Engineering an Antibody Fv Against a Roadblock/LC7 Domain

The target is a Roadblock/LC7 domain protein from Thermaceae. Its site combines a loop bearing acidic and hydrophobic side chains with neighboring helices.

Target sequence: MKHELDRILQTLCQALPEATGAVVASSEGLVVASYPEDLEPTRVAVMAALAHELGQRVASTLSQGNFHEATVCGEQGCVSLYSIDGGVLLAVQLPAGVNLGLVHLEARSSAYRIRQALRPSSPGF

Starting Fv: VH: QVQLQESGPGLVKPSETLSLTCSVSGGSISNHSWTWIRQPPGKGLEWVGYIVLYRFTNYNPSLKSRITISVAPSKNHFSLELTSMTAADTAVYYCARLDVKLFGAFHYWGQGTLVTVSS VL: DIVMTQSPVSLPVTPGEPASISCNSSQSYNDSNGISVLDWYLQKPGQSPKLMIYLVSFRAFGVPDRFSGSGSGTDFTLKISRVEAEDVGVYYCMQLLQNQYTFGPGTRVDIK

Computed backbone of the complex, before any changes:
Amino acid sequence: MKHELDRILQTLCQALPEATGAVVASSEGLVVASYPEDLEPTRVAVMAALAHELGQRVASTLSQGNFHEATVCGEQGCVSLYSIDGGVLLAVQLPAGVNLGLVHLEARSSAYRIRQALRPSSPGF
Amino acid sequence: QVQLQESGPGLVKPSETLSLTCSVSGGSISNHSWTWIRQPPGKGLEWVGYIVLYRFTNYNPSLKSRITISVAPSKNHFSLELTSMTAADTAVYYCARLDVKLFGAFHYWGQGTLVTVSS
Amino acid sequence: DIVMTQSPVSLPVTPGEPASISCNSSQSYNDSNGISVLDWYLQKPGQSPKLMIYLVSFRAFGVPDRFSGSGSGTDFTLKISRVEAEDVGVYYCMQLLQNQYTFGPGTRVDIK
């Protein structure tokens, strides 16, 4: 399970060579998986949870429904966030000047594969 | 109002396996992440491990090889198994919930259960 | 290994006076400007710990505004502006770093 998520994140970062890291996090801000191995993912996961909380409040208050995605950009780059399944987030770290269209394409594909990998397969759920 | 309650043996023999259960009422086990913390008598708190999305675990590295944390969703509880118990493992064991709006802080705690390791 | 320290070990106070507790971590998030996942808990005698402060400086629901937290990098502080009898107990800081939670050793606050 965790190895499958690690492989999905590795594939994502290979498809987006500009990406400096990717993290799968719970809505509490806990790390589920991250890539590359030398990334310190704790702060990324907490920031993703904070941004998701704010994004959900914005979407709900403005009658836009459930949070799907957000991109936060500063002078040195962006972090793009994708809701996977109600309690799981994908965060992708990017340098300045990247093609966000390509990022969204690849990240949404990876989010779908992560959602499938997280799907319950046992009757105990 | 969420409530957590630990249950299990109060006395464990050296080298045996501790098995504790945390029962959750007033909420669903499936919607949250869960943790175990312990406190040796007269000493401080020590994090044991957590479980996320019913299956992704992280354990305290000092205990990692001896810990198993799991969820039983149909019974609305989660469990701790700690193998090869020694006197150093004598402690009050707490279960707790990780809170989304508090970004992984522990808001709801059980009452704690004392586990003593002795022959 | 992440090591947390707290000072003082014991802090006797007179009701109505301020109190200050320090927490230090052997490791940080590699910059001093970012948010830290550092929480404070109070454990009263015979009770489970209670969350007081999360993310360095945010008070948990129901926590009086006489409690405040601050700090960055490796150094964090909990302050009580005016200690009351109900504030007696052991205060623990806790950091989330490297996917692990680490508690400080605790600071006992007692009335003189």
């Amino acid at each position: 399970m965790k190895h499958e998520l690690d492989r999905i994140l590795q594939t994502l970062c290979q498809a987006l060579p500009e990406a400096t890291g990717a993290v799968v996090a719970s809505s509490e801000g806990l790390v589920v998986a991250s890539y590359p191995e030398d990334l310190e993912p704790t702060r990324v996961a907490v920031m993703a949870a904070l941004a998701h909380e704010l994004g959900q409040r914005v979407a709900s208050t403005l009658s836009q429904g459930n949070f799907h995605e957000a991109t936060v950009c500063g002078e040195q780059g962006c972090v793009s966030l994708y809701s996977i399944d109600g309690g799981v987030l994908l965060a992708v770290q990017l340098p300045a000047g990247v093609n966000l269209g390509l990022v969204h394409l690849e990240a949404r594909s990876s989010a779908y594969r992560i959602r499938q990998a997280l799907r319950p397969s046992s009757p105990g759920f | 109002q969420v409530q957590l309650q630990e249950s299990g043996p109060g006395l464990v023999k050296p080298s045996e396996t501790l098995s504790l259960t945390c029962s959750v009422s007033g909420g669903s086990i499936s919607n949250h992440s869960w943790t175990w913390i312990r406190q040796p008598p007269g000493k401080g708190l020590e994090w044991v491990g957590y479980i996320v999305l019913y299956r992704f675990t992280n354990y305290n590295p000092s205990l990692k090889s001896r810990i198993t944390i799991s969820v039983a969703p149909s019974k609305n509880h989660f469990s701790l198994e700690l193998t090869s118990m020694t006197a150093a493992d004598t402690a009050v064991y707490y279960c707790a919930r990780l809170d989304v709006k508090l970004f992984g802080a522990f808001h709801y705690w059980g009452q704690g259960t004392l586990v003593t390791v002795s022959s | 290994d992440i090591v947390m320290t707290q000072s003082p070990v014991s802090l006797p106070v007179t009701p109505g006076e301020p109190a200050s507790i320090s927490c230090n971590s052997s490791q940080s998030y590699n910059d001093s400007n970012g948010i830290s996942v550092l929480d404070w808990y109070l454990q009263k005698p015979g009770q489970s710990p209670k969350l007081m402060i999360y993310l360095v400086s945010f008070r948990a629901f129901g926590v009086p505004d006489r409690f405040s937290g601050s700090g960055s990098g490796t150094d964090f502080t909990l302050k009580i502006s005016r200690v009351e009898a109900e504030d007696v107990g052991v205060y623990y800081c806790m950091q989330l770093l490297q996917n692990q939670y680490t508690f400080g050793p605790g600071t006992r606050v007692d009335i003189k």

All structures and binding outcomes here are computed, not measured. Numbering is sequential along each chain. Binder residues are marked heavy or light, and unmarked residues belong to the target.

Initially, the heavy chain surrounds loop residues Glu28 and Leu30, while the light chain meets the helix carrying Thr42, Arg43, Val46 and Met47.

Trial 1. Heavy valine 100, which rests against Ser27 and Glu28, changes to isoleucine, and light tyrosine 29, which contacts Thr42 and Arg43, to arginine. Predicted affinity falls sharply, and the starting design stays. No reliable pose emerges. Repulsion between the new arginine and Arg43 is plausible, but either mutation could be responsible.

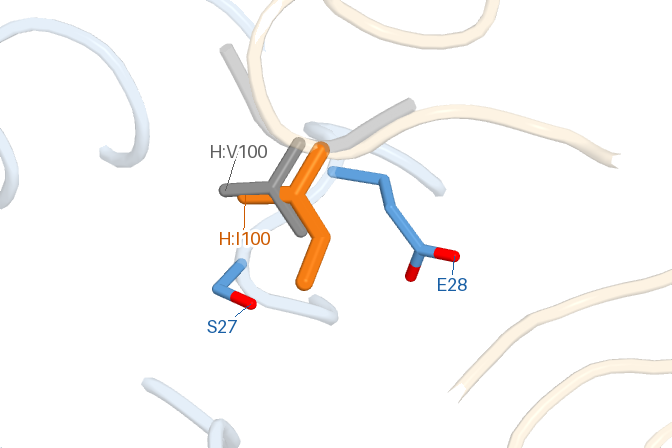
Heavy valine 100 to isoleucine beside Ser27 and Glu28, with the old side chain gray, the new one orange and target residues blue. Each close-up shows one of several predicted models, with close polar atoms joined by dashes; the discussion ignores those that don't recur across predictions.

Trial 2. Heavy tyrosine 54, without a steady contact, changes to tryptophan, and light aspartate 31, salt-bridged to Arg43, to arginine. Modelled binding moves downward, and both are dropped. The pose is uncertain, though reversing the charge beside Arg43 may turn attraction into repulsion.

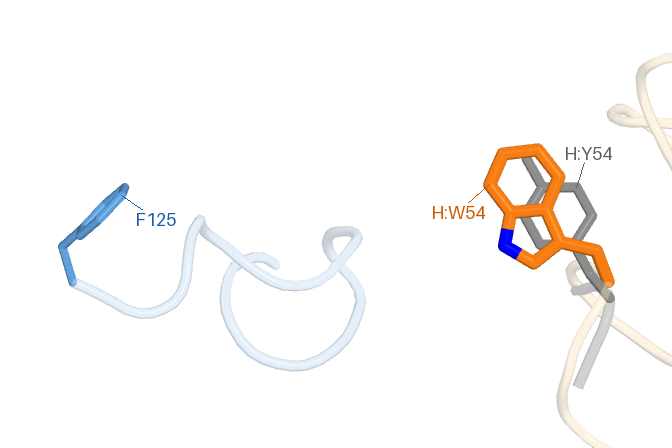
Heavy tyrosine 54 to tryptophan, with Phe125.

Trial 3. Heavy valine 52, against Leu30, changes to histidine, and heavy phenylalanine 103, against Ala49 and Leu50, to threonine. Predicted association is on par with the starting design, which stays. The histidine meets Ser26 and the threonine retains Leu50. Glu28 gains a hydrogen bond with heavy His32 and loses one with heavy Gly104, so gains may offset losses.

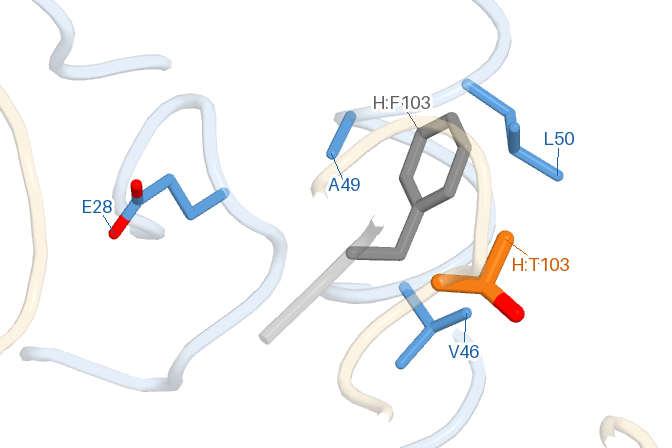
Heavy phenylalanine 103 to threonine, with Glu28, Val46, Ala49 and Leu50.

Trial 4. Light aspartate 31, the partner of Arg43, alone changes to tyrosine. This binder is predicted to underperform the starting design and is dropped. It cannot be placed confidently, but the loss is now isolated to one position, which seems to prefer a small acid to a bulky side chain.

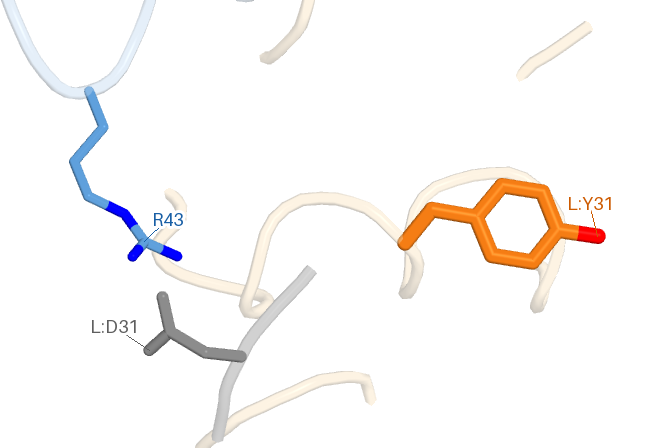
Light aspartate 31 to tyrosine beside Arg43, overlaid on the earlier design's pose.

Trial 5. Heavy lysine 101, close to the like-charged Arg57, changes to arginine. Predicted affinity goes up, making this the best design so far. The arginine forms a salt bridge with Glu53. Escaping repulsion from Arg57 may matter as much as the new pairing.

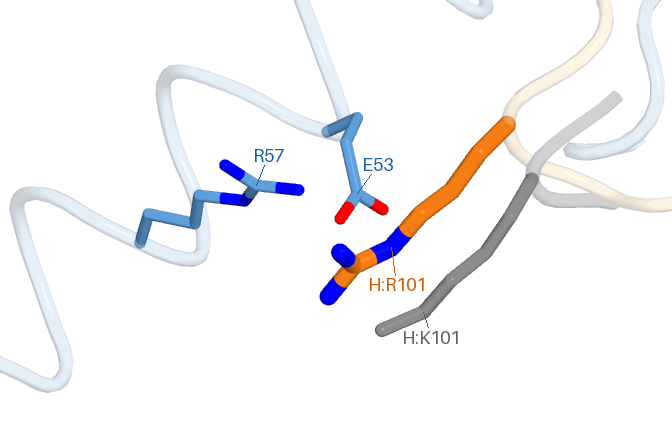
Heavy lysine 101 to arginine, with Glu53 and Arg57.

Trial 6. Light tyrosine 29, lying against Arg43, changes to lysine, and light isoleucine 35, grazing Arg43 and Met47, to tyrosine. Modelled binding moves far downward, and neither is kept. Without a dependable pose, the cause is tentative: a positive charge again replaces the ring beside Arg43, and the added tyrosine may crowd the helix.

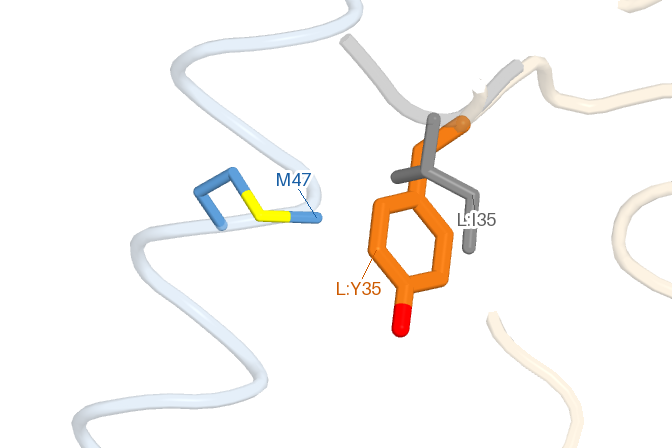
Light isoleucine 35 to tyrosine, with Met47.

Trial 7. Heavy alanine 105, which makes no lasting target contact, changes to serine. Predicted association is favored over the best design so far, and the mutation is kept. Serine also stays clear of the target, so contacts do not explain the gain. Its hydroxyl might steady the CDR-H3 loop.

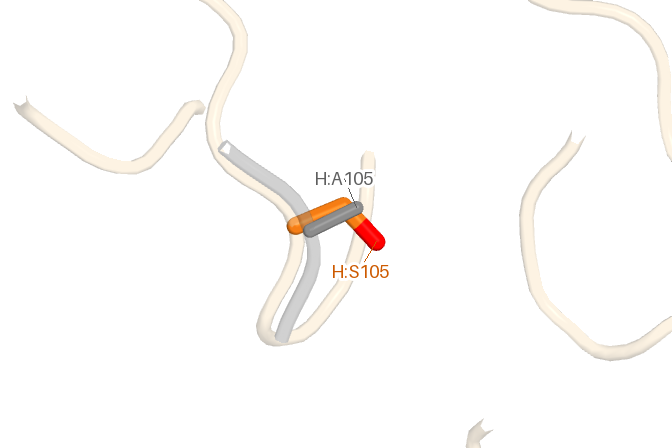
Heavy alanine 105 to serine, with no target residue near enough to draw.

Trial 8. Heavy aspartate 99 changes to threonine and heavy phenylalanine 106 to lysine, both from positions without steady contact. This binder is expected to outbind the best design so far, and both carry forward. The threonine settles against Glu28, whose backbone now hydrogen-bonds to that of heavy Val100, while the lysine finds no partner. Removing an acid near Glu28 may let the loops approach, although neither mutation is tested alone.

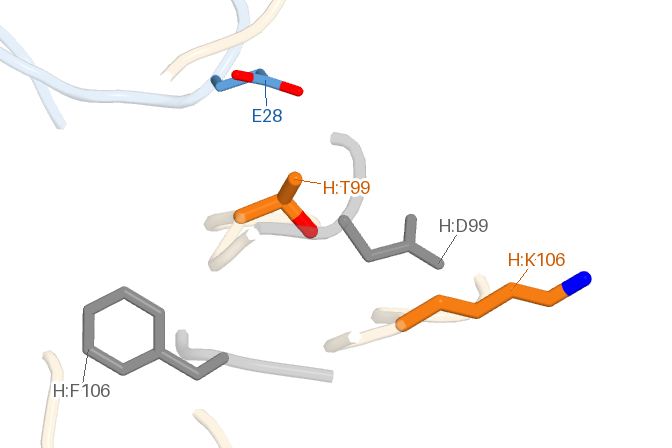
Heavy aspartate 99 to threonine and heavy phenylalanine 106 to lysine, with Glu28.

Trial 9. Heavy arginine 101, now packed against Glu53, changes to phenylalanine. Predicted affinity stays about the same, and arginine remains. The ring only brushes Leu50 and Glu53, but heavy Lys106 gains a salt bridge to Glu53. A neutral ring would also avoid repelling Arg57, and the lysine may compensate for the missing charge.

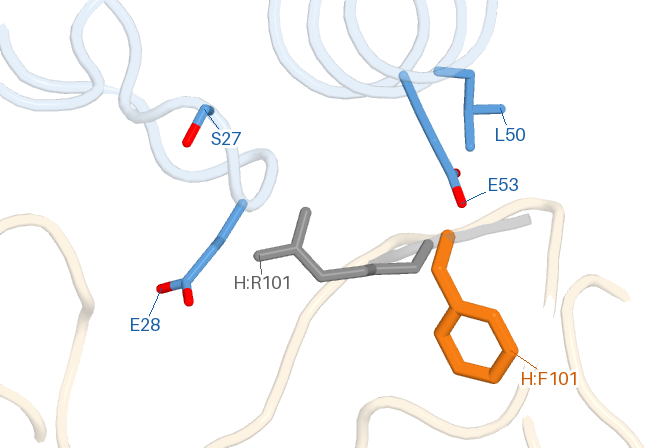
Heavy arginine 101 to phenylalanine, with Ser27, Glu28, Leu50 and Glu53.

Trial 10. Heavy histidine 32, hydrogen-bonded to Glu28, changes to threonine, and the unengaged heavy tyrosine 54 to tryptophan. Modelled binding moves neither up nor down, and neither is adopted. Threonine touches Glu28 without the hydrogen bond, perhaps offset by a new salt bridge from heavy Arg97 to Glu28. Light Asp31 loses its bridge to Arg43. The tryptophan, still unengaged, seems tolerated, pointing to the light-chain mutation as the problem in trial 2.

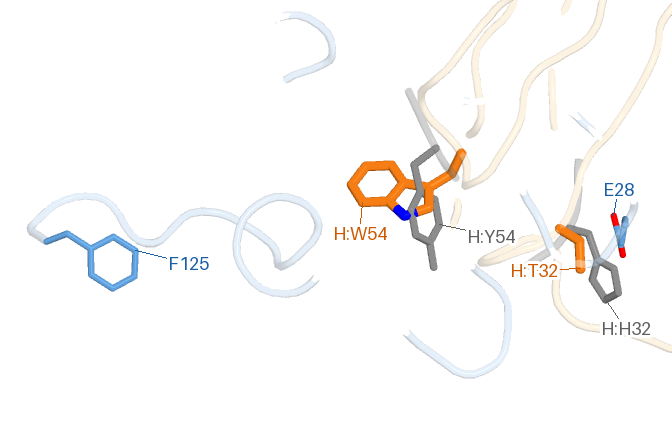
Heavy histidine 32 to threonine and heavy tyrosine 54 to tryptophan, with Glu28 and Phe125.

Trial 11. Heavy tyrosine 50, against Leu30, changes to arginine, and heavy valine 100, backbone-bonded to Glu28, to leucine. Predicted association is on par with the best design so far, which stands. Arginine still covers Leu30 and leucine reaches Leu50, but heavy positions 99 and 100 release Glu28. Loop contacts appear to be traded for helix contacts.

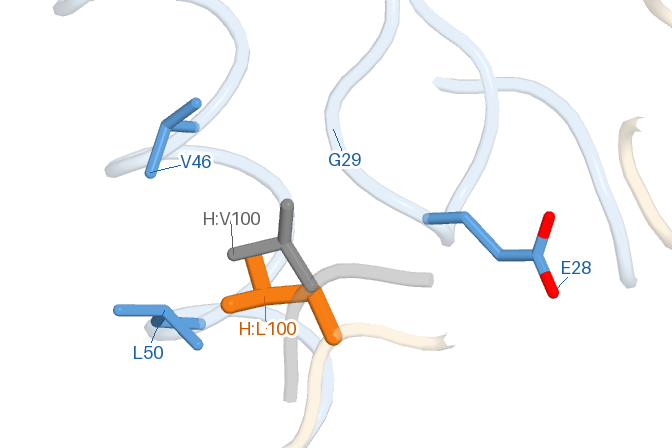
Heavy valine 100 to leucine, with Glu28, Gly29, Val46 and Leu50.

Trial 12. Heavy arginine 55, which touches Leu118 and hydrogen-bonds to the Ala117 backbone, changes to glycine, and light isoleucine 35, skimming Met47 and Leu50, to leucine. In the model, this binder matches the best design so far and is not kept. Glycine loses the arginine's contacts, while leucine fits against Met47. Either those contacts contribute little or the leucine makes up for them.

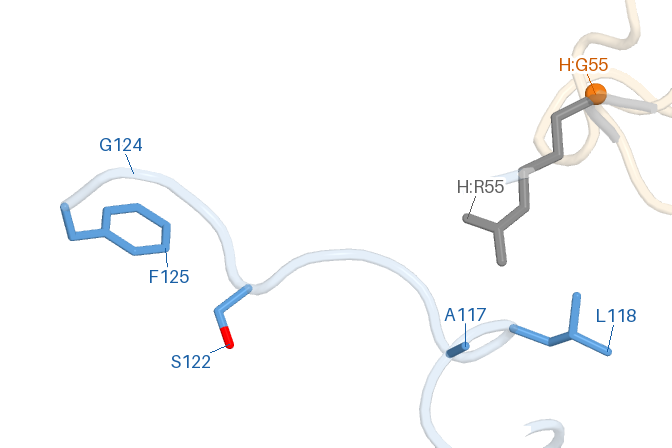
Heavy arginine 55 to glycine, with Ala117, Leu118 and Phe125.

Trial 13. Heavy valine 52, against Leu30, changes to threonine, and heavy arginine 55, at Ala117 and Leu118, to glutamate. Predicted affinity is essentially unchanged, and neither carries forward. Threonine, shaped like valine, retains Leu30. Glutamate makes no steady contact, but heavy Tyr54 gains a hydrogen bond to Asp85 and touches Val88, possibly compensating.

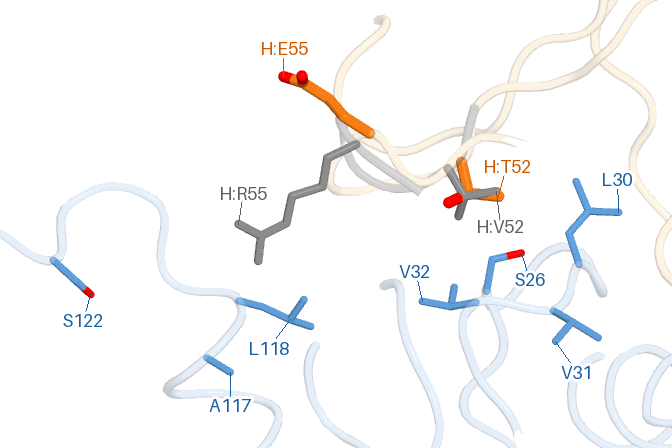
Heavy valine 52 to threonine and heavy arginine 55 to glutamate, with Leu30, Ala117 and Leu118.

Trial 14. Heavy leucine 53, which contacts Val32 and Val88, changes to isoleucine. Modelled binding holds level, and leucine stays. Isoleucine retains Val88 but not Val32, suggesting that this hydrophobic patch tolerates either branching pattern.

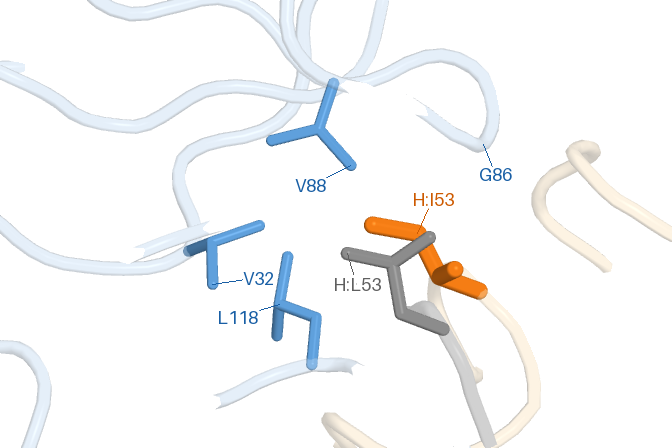
Heavy leucine 53 to isoleucine, with Val32, Gly86, Val88 and Leu118.

Trial 15. Heavy asparagine 31, just reaching Glu28, changes to aspartate, and heavy glycine 104, now without steady contact, to glutamine. Predicted association is favored over the best design so far, and both are kept. Neither gains a contact, while heavy Leu102 leaves Leu50 and light Asp31 loses its bridge to Arg43. The contacts leave this improvement unexplained.

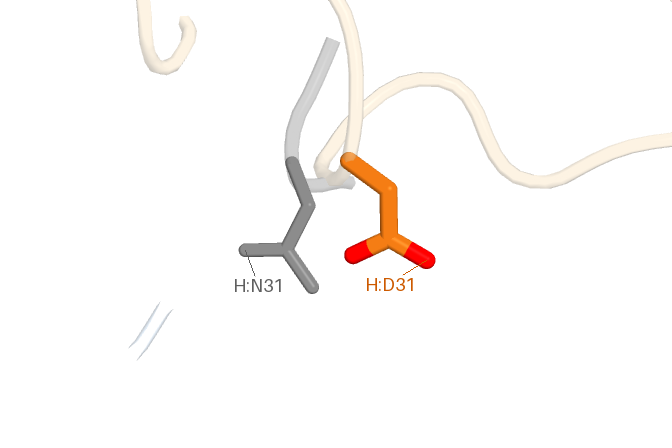
Heavy asparagine 31 to aspartate, with no target residue near enough to draw.

The design from trial 15 is the overall best, predicted to bind far better than the start. It carries heavy Asp31, Thr99, Arg101, Gln104, Ser105 and Lys106, with the light chain unchanged.

Final Fv: VH: QVQLQESGPGLVKPSETLSLTCSVSGGSISDHSWTWIRQPPGKGLEWVGYIVLYRFTNYNPSLKSRITISVAPSKNHFSLELTSMTAADTAVYYCARLTVRLFQSKHYWGQGTLVTVSS VL: DIVMTQSPVSLPVTPGEPASISCNSSQSYNDSNGISVLDWYLQKPGQSPKLMIYLVSFRAFGVPDRFSGSGSGTDFTLKISRVEAEDVGVYYCMQLLQNQYTFGPGTRVDIK

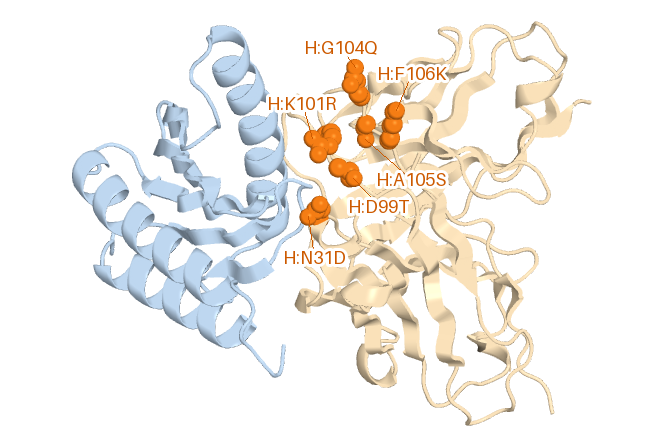
The final complex, with the target pale blue, the binder pale orange and mutated side chains as orange spheres.

The predictions favor a binder that holds Glu28 through polar heavy His32 and heavy Ser33 and the backbone of heavy Val100, probably helped by a small neutral residue at heavy 99. Hydrophobic surface at heavy 50 and 52 covers Leu30, a branched aliphatic residue at heavy 53 meets Val88, and heavy Phe56 spans Leu5, Val32 and Leu118. Near Glu53 and Arg57, heavy 101 favors arginine over lysine, with heavy Phe103 packed alongside. Serine at heavy 105 helps without touching the target.

On the light chain, the modelled interface uses backbone hydrogen bonds from light 98 and 99 to Thr42, and aliphatic side chains at light 35 and 37 against Met47 and Val46. The predictions favor retaining light Tyr29 and light Asp31, although the aspartate's salt bridge appears dispensable, and avoiding positive charge or added bulk around Arg43.